Nanobody designs against a DUF1573 domain-containing protein from Lewinella sp. 4G2

Target sequence: MLFALLLTVISWSQQADLPVQWVGNKDVVLGTIPRGEDHTITYQFRNLTDGPLLIENVRTSCGCTSSDWEERPVAPDSFGSINVTYDSTKRGYFRKNVKVFFVGHRGGHRLSLSGFVE

Starting nanobody (VHH) sequence: QVQLQESGGGLVQAGGSLRLSCAASGSTFSIYSMGWYRQAPGKQRELVAHSFTDGTEAYADSVKGRFTISRDNAKNTVYLQMNSLKPEDTAVYYCNALQRLSSDYGKAYWGQGTQVTVSS

Computed backbone of the complex, before any changes:
Amino acid sequence: MLFALLLTVISWSQQADLPVQWVGNKDVVLGTIPRGEDHTITYQFRNLTDGPLLIENVRTSCGCTSSDWEERPVAPDSFGSINVTYDSTKRGYFRKNVKVFFVGHRGGHRLSLSGFVE
Amino acid sequence: QVQLQESGGGLVQAGGSLRLSCAASGSTFSIYSMGWYRQAPGKQRELVAHSFTDGTEAYADSVKGRFTISRDNAKNTVYLQMNSLKPEDTAVYYCNALQRLSSDYGKAYWGQGTQVTVSS
């Protein structure tokens, strides 16, 4: 009992140190989209830290997904944006993950987009 | 891949000054945004100052007017001049190099850190 509580406290402490609050849905569903047209989704976050926040990296799961994001620091309580574009060249269902990392902070933040290319 | 080595830390009295240096090797210095972060015991690592490749700078509000970042591309070195030091500035200071080659790529490189201790 005591040992299990200590383990859960350690886990929560690591997760509770998140630097941002994501605005809206992290898992975006595009529905049915036509083949060959790019689709761009904007993910926004609020900086919860008391200092400037830099995006370190935005990783996409394939070359069919690209991203564009704020290069400059996001001020405390201000909003940053990450634009994610899917090129929709392959027919069928898709689900693509995007992982966002902030300089000086542990862990990645998972975003997703999914849909069906006709 | 860049390698970073900090120097210039130490013990200083409140109101004093220190200059930190960070020497970069193993890669072209000019492609990196360079920065200084600090971490006090029990706290998260926080941005202190950052020098972007286009020459613009960013500072934490707590150090504006007291700290100045500068870079010398010929020496592959970034500096942090710290004036009017306070006990609250006590931390391990880390040099950071941030490489952005494309919109989908970024990687941060870190030095091993240098201790700064400000006594009252």

The site comprised target strand residues Glu56, Asn57, Ser67 and Asp68 and nearby loops, chiefly Pro52 to Ile55, Trp69 to Pro73 and Val103 to His105. Residues are numbered sequentially along each chain, without an antibody numbering scheme. All structures and binding outcomes were model predictions, and experiments might show otherwise.

At the start, the binder's framework residues Tyr37, Leu47 and Trp110 covered target Val103, Pro52 and Gly104. Its CDR2 rested on target Leu54 and Pro73 and formed a salt bridge with Arg72, while its CDR3 made hydrogen bonds along the strands. Each design below made replacements in the incumbent, the best binder sequence up to that point, and was compared with it.

1. The Y105E variant showed essentially unchanged predicted binding. In CDR3, Tyr105 had only grazed target Asn57 and Trp69, and glutamate similarly brushed Asn57 and Val58. Trading an aromatic ring for a charge made so little difference that this side chain probably contributed little. The starting sequence remained the incumbent.

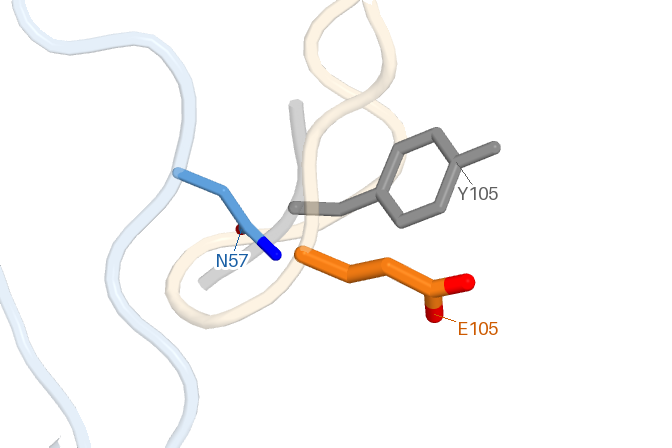
Y105E beside target Asn57, with the old side chain in gray, the new one in orange and target residues in blue. Each close-up shows one of several predicted models, with close polar atoms joined by dashes; only those that persist from model to model count as bonds in the text.

2. With R100Y/D104Y/Y105W, predicted binding got worse. Binder Arg100 had hydrogen-bonded to the backbone of target Ile55 and Glu71, and binder Asp104 to target Ser67. Three aromatic replacements in CDR3 removed those charged side chains and added bulk, either of which could have hurt. No reliable pose emerged to distinguish the causes, and the design was dropped.

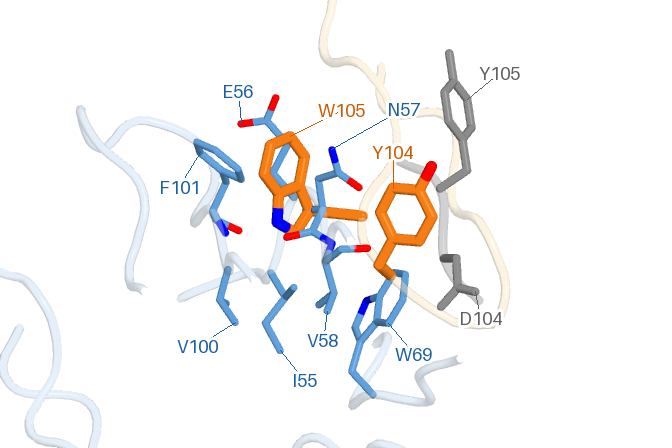
D104Y and Y105W laid onto the incumbent's pose, near target Ile55 to Val58 and Trp69.

3. D54G/L98F/D104Y was probably a worse binder, according to the model. Glycine removed the CDR2 carboxylate that had paired with target Arg72, phenylalanine enlarged a CDR3 leucine lying against target Glu56 and Val103, and tyrosine again replaced Asp104. The complex could not be placed with confidence, so no single replacement could be blamed.

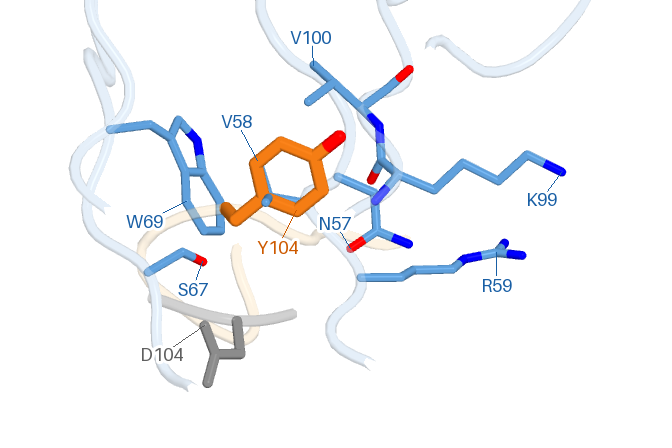
D104Y laid onto the incumbent's pose, near target Asn57, Val58, Ser67 and Trp69.

4. The D104Y/G106N/A108F variant showed reduced predicted binding. Binder Gly106 and Ala108 had made backbone hydrogen bonds to target Asn57 and Glu56, respectively. Such bonds require the chains to approach closely, which larger side chains may have prevented. The pose was uncertain, however, and Tyr104 was an equally possible cause.

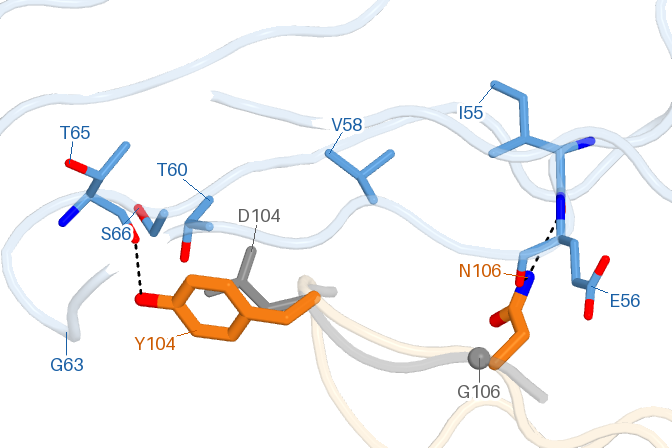
D104Y and G106N near target Glu56, Val58, Thr60 and Ser66.

5. When it came to D54S, binding was predicted to weaken. Serine kept a small polar group at this CDR2 position but lacked the charge that had formed the salt bridge with target Arg72. This replacement alone left the model without a dependable pose, suggesting that the bridge helped anchor the binder.

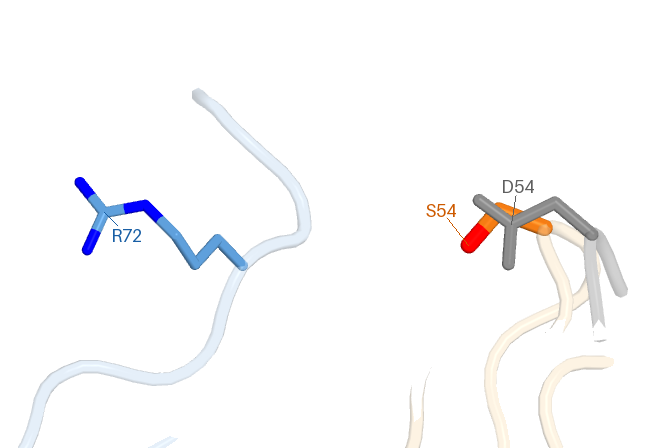
D54S beside target Arg72.

6. The model marked D54E as a probable loss in binding. Glutamate retained the negative charge on a side chain one carbon longer, yet the binder again had no well-defined placement. Together with the serine result, this implied that target Arg72 called for both the charge and the short reach of aspartate. Asp54 stayed.

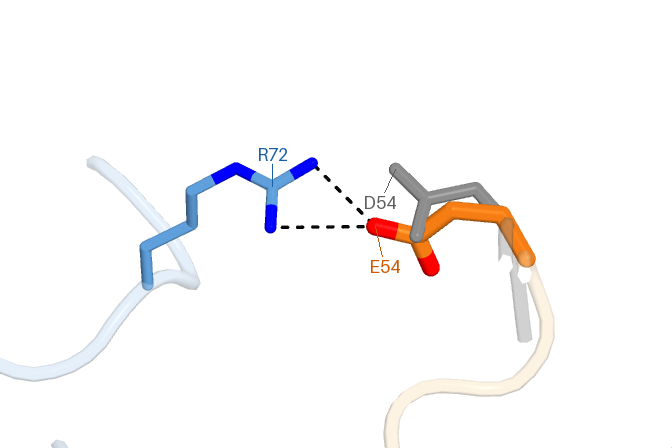
D54E beside target Arg72.

7. The A58I/D104R/A108Q variant showed weaker binding in the prediction. Binder Ala58 in CDR2 had sat against target Pro73, Asp104 against Ser66 and Ser67, and Ala108 against Glu56. All three grew, and position 104 also reversed its charge. Crowding was plausible, but the pose was too uncertain to locate it.

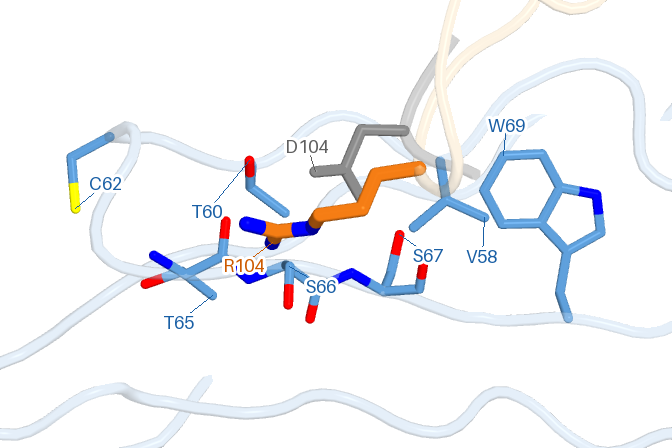
D104R laid onto the incumbent's pose, near target Val58, Thr60, Ser66, Ser67 and Trp69.

8. For D54I/Y105T/K107R, predicted binding fell, and no trustworthy pose was found. Binder Tyr105 and Lys107 had been only marginally in contact with the target, whereas isoleucine at 54 could not pair with target Arg72. Given the single replacements at 54, that loss was the likeliest explanation. The starting sequence was still the incumbent.

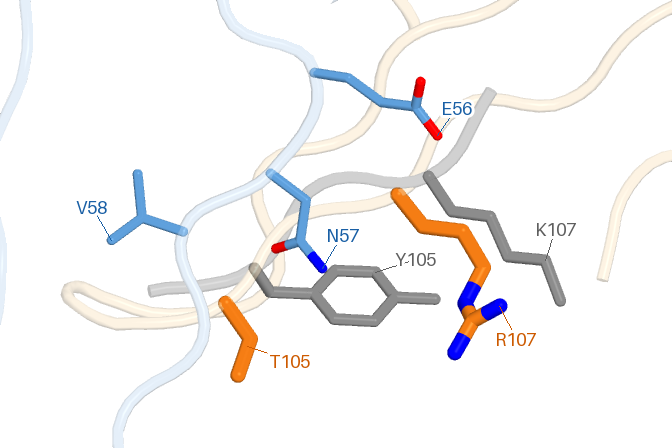
Y105T and K107R near target Glu56, Asn57 and Val58.

9. D104G/K107R/A108S was probably a better binder, by prediction, and became the incumbent. Binder Ser108 kept alanine's packing and backbone bond with target Glu56 and added a side-chain hydrogen bond, as a hydroxyl beside a carboxylate readily does. Gly104 gave up aspartate's bonds to target Ser67 and bonded through its backbone to Asn57, while binder Ser103 lost its backbone bond to Ser67. Arg107, like lysine, hardly reached Glu56. The new hydroxyl and a more flexible loop may both have helped, but they were not tested separately.

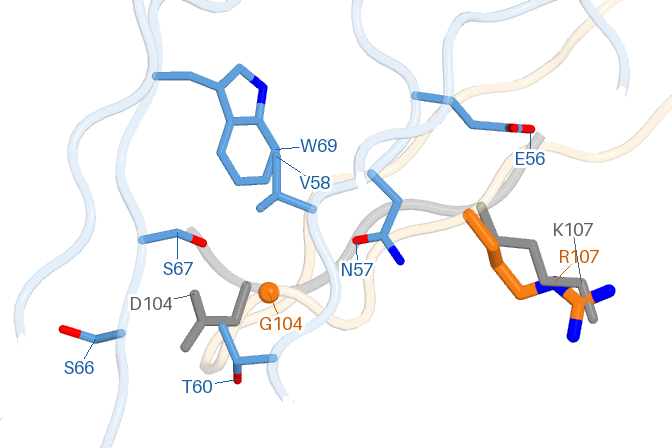
D104G and K107R near target Glu56, Asn57, Ser67 and Trp69.

10. The F52V/R100K variant showed improved predicted binding and was carried forward. In CDR2, valine largely gave up phenylalanine's packing on target Glu71 and Pro73. In CDR3, lysine exchanged arginine's salt bridge with target Glu71 for one with Asp68, hydrogen-bonded to the Trp69 backbone and lay against Trp69 and Glu71. A slim cation plausibly suited this acidic loop, although binder Ser108 lost its backbone bond to Glu56.

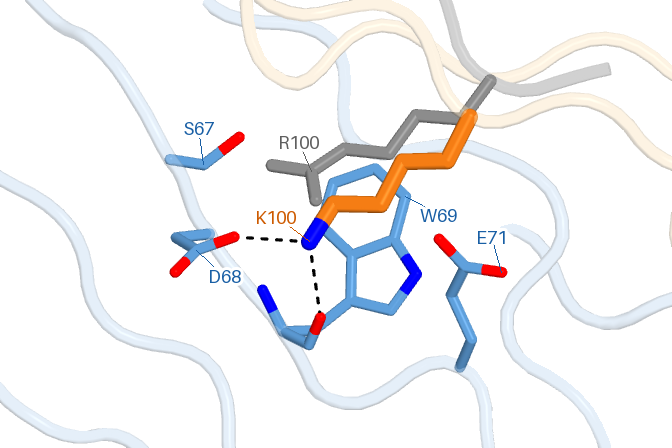
R100K among target Ser67, Asp68, Trp69 and Glu71.

11. With V52F/K100R/G104D, which restored three starting residues, predicted binding declined. Binder Phe52 regained target Pro73, Arg100 paired with Glu71 in place of Asp68, and Asp104 hydrogen-bonded to Thr60. Elsewhere, binder Gln44 reached the backbone of target Asp17, while Leu98 came off Val103. The new contacts evidently did not compensate, and the incumbent stood.

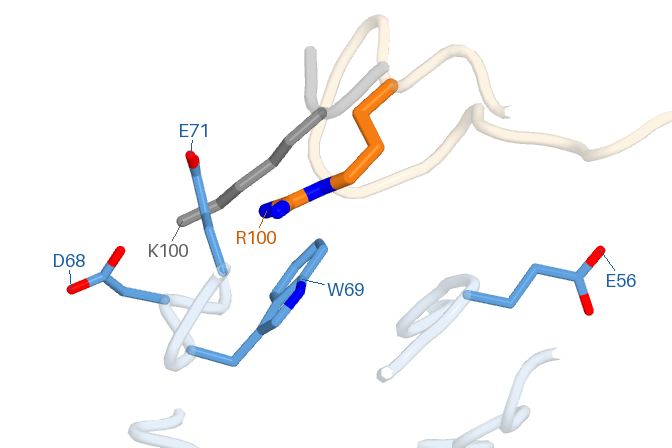
K100R near target Asp68, Trp69 and Glu71.

12. V52F alone was probably a worse binder in the model and was not kept. Phenylalanine packed against target Arg72 and Pro73, which valine had only skimmed, so the contacts did not explain the loss. The comparison did show that valine was preferred in this sequence, and suggested that it had contributed to the gain in design 10.

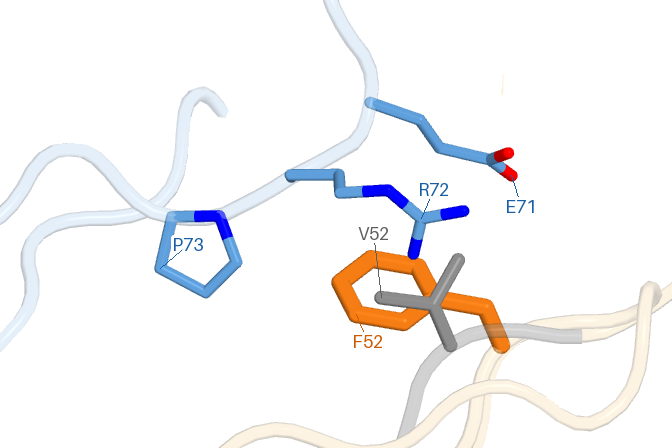
V52F beside target Glu71, Arg72 and Pro73.

13. The S30G/S103N/Y105E variant showed stronger predicted binding and became the incumbent. Binder position 30, in CDR1, had no lasting target contact before or after. Asn103 lightly touched target Ser66 and Ser67, and Glu105 skirted Asn57 to Thr60. The clearer changes lay elsewhere: binder Gly104 gained a backbone bond to target Trp69 and Val52 settled on Arg72, while Leu47 left Pro73 and Leu98 left Val103. The benefit may therefore have been indirect, and Y105E alone had earlier been neutral.

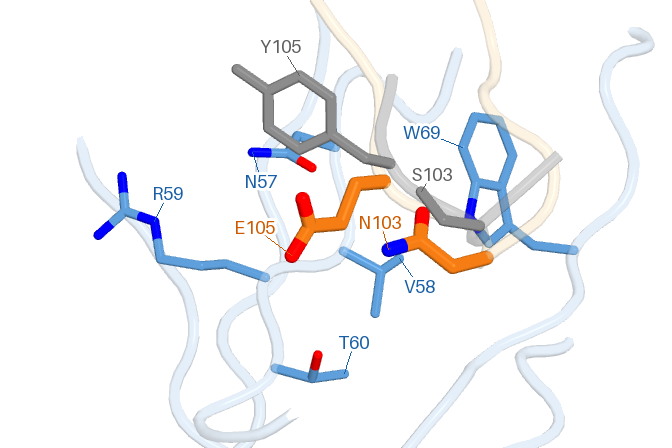
Y105E and S103N near target Asn57 to Thr60 and Trp69.

14. As for S33T/T56I/Y59F, predicted binding got much worse. Binder Thr56 in CDR2 had both hydrogen-bonded to and packed against target Arg72. Isoleucine, lacking the hydroxyl, kept only the packing, and binder Val52 also lost its hold on Arg72. Binder positions 33 and 59 stayed at the margins of target Glu71 and Pro52. Weaker engagement of Arg72 was the most visible explanation, though T56I was not isolated.

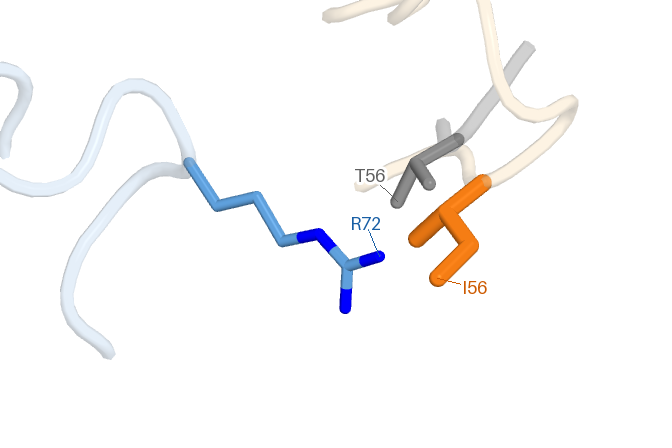
T56I beside target Arg72.

15. N103A/G106L/S108R was predicted to be a far worse binder, with no credible pose. Binder Asn103 had contributed little direct contact, but Gly106 had held target Asn57 through its backbone and Ser108 had hydrogen-bonded to Glu56. Although arginine could in principle pair with that glutamate, it and leucine may have been too large so close to the strand. The incumbent was retained.

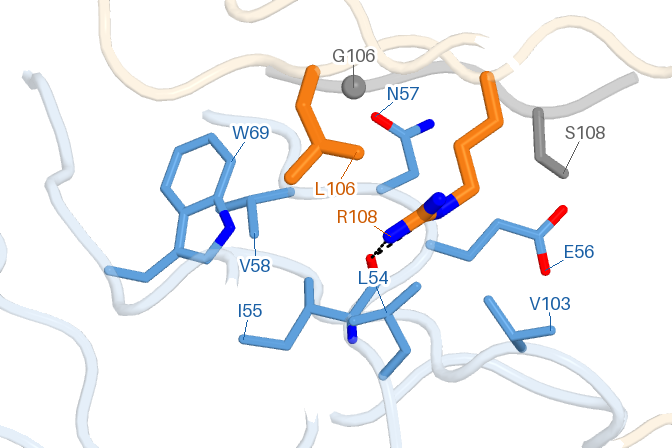
G106L and S108R near target Leu54 to Val58, Trp69 and Val103.

16. The K100R/G104D variant showed reduced predicted binding. Binder Arg100 preserved lysine's salt bridge with target Asp68 and its contacts with Trp69, losing only the packing on Glu71. Asp104 traded glycine's backbone bond to Trp69 for bonds to target Asn57 and Thr60. These modest changes did not clearly explain the result, though aspartate at 104 had again accompanied a loss.

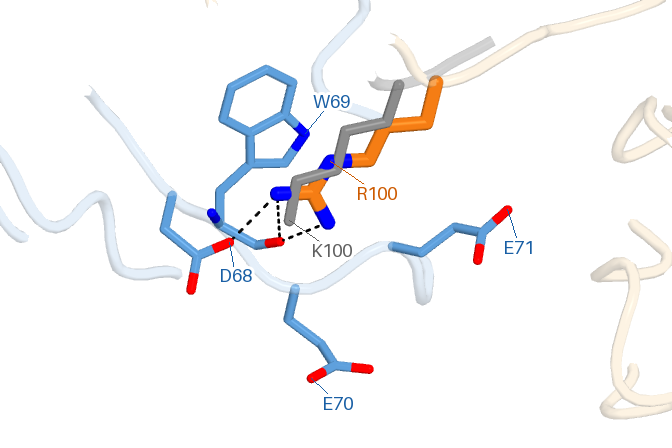
K100R near target Asp68 to Glu71.

17. With N103H/G106K, predicted binding dropped sharply and the pose became unreliable. Histidine replaced an asparagine at the fringe of target Ser66 and Ser67, and lysine replaced the glycine bonded to Asn57. Asparagine, leucine and lysine at binder position 106 had now all appeared in losing designs. This suggested a need for glycine's small size or backbone freedom, although other replacements had always been present.

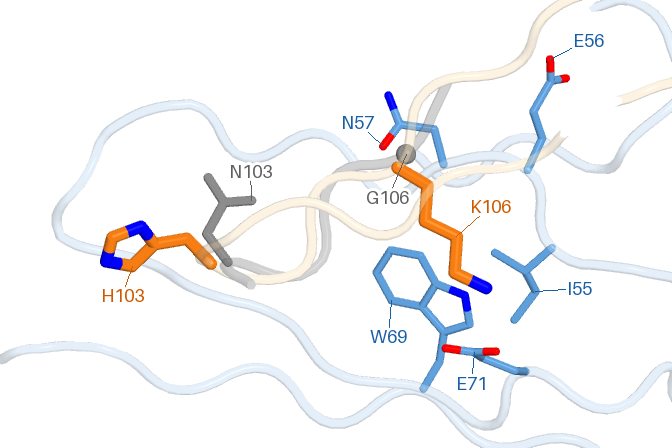
G106K and N103H near target Ile55 to Asn57, Trp69 and Glu71.

18. A58V was a probable improvement in modelled binding and became the incumbent. Binder Ala58 had touched only target Pro73, whereas valine spanned Pro52 and Pro73, apparently filling nonpolar space between the two rings. Binder Leu47 also regained Pro73, Leu98 met target Leu54, and Gly104 made a backbone bond to Ser67. Isoleucine here, in design 7, had come with two other replacements, so the size limit remained unknown.

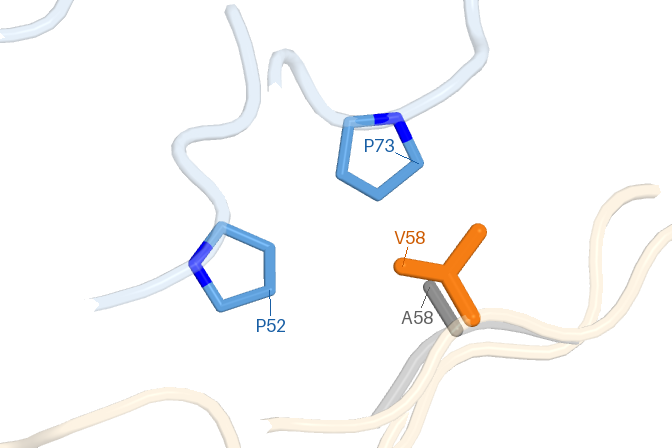
A58V beside target Pro52 and Pro73.

19. The F29S/V52F/K100R variant showed improved predicted binding and was kept. Binder Phe52 packed on target Leu54 and Pro73, where valine had leaned on Arg72. Arg100 stayed against Trp69 and paired with Glu71 in place of Asp68. Binder Tyr32, Leu98 and Trp110 gained packing on target Glu71, Val103 and Gly104, respectively, while Leu47 and His50 left Pro73 and Leu98 left Leu54. Position 29 in CDR1 made no steady contact either way. V52F and K100R had both featured in earlier losses, so Ser29 or intervening changes such as Val58 may have altered their fit.

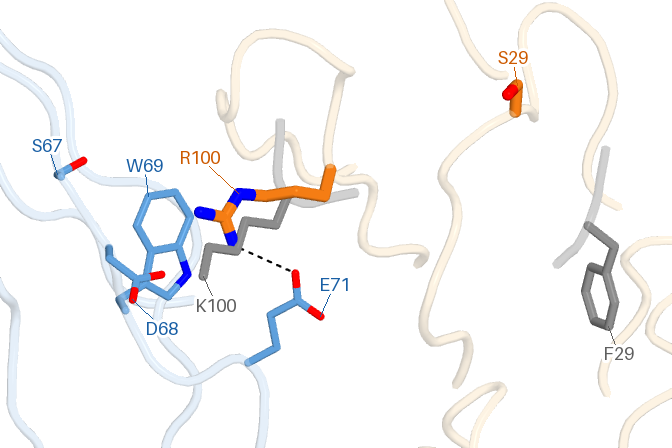
K100R and F29S, shown with target Ser67, Asp68, Trp69 and Glu71.

Design 19 was the best overall, with a confidently modelled interface and far better predicted binding than the start. It carried F29S/S30G/A58V/S103N/D104G/Y105E/K107R/A108S, with positions 52 and 100 back at their starting residues.

Final sequence: QVQLQESGGGLVQAGGSLRLSCAASGSTSGIYSMGWYRQAPGKQRELVAHSFTDGTEVYADSVKGRFTISRDNAKNTVYLQMNSLKPEDTAVYYCNALQRLSNGEGRSYWGQGTQVTVSS

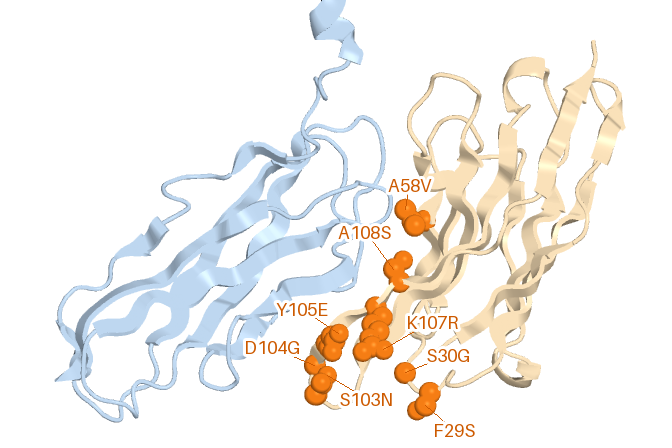
The final complex, with the target in pale blue, the binder in pale orange and side chains that differ from the start as orange spheres.

The predictions favored a binder that combined charge pairing with nonpolar cover. Target Arg72 was best served by aspartate at binder position 54, where even glutamate fell short, and probably by keeping the hydroxyl of Thr56. The target's acidic loop around Asp68 and Glu71 suited a cation at position 100. Target Pro52, Leu54 and Pro73 were covered by binder Leu47, His50, Phe52 and Val58, with valine at 58 the clearest isolated gain, while Tyr37, Leu98 and Trp110 covered target Val103. The choices between lysine and arginine at 100, and valine and phenylalanine at 52, appeared to depend on the surrounding sequence.

Along target Glu56 and Asn57, the predictions favored a close-fitting CDR3 with glycine at 104 and 106 and serine at 108, although that evidence came from combined replacements. Position 105 tolerated either tyrosine or glutamate. The changes to avoid, on these predictions, were replacing Asp54, stripping polar groups from around target Arg72, and adding bulk at binder positions 104, 106 or 108.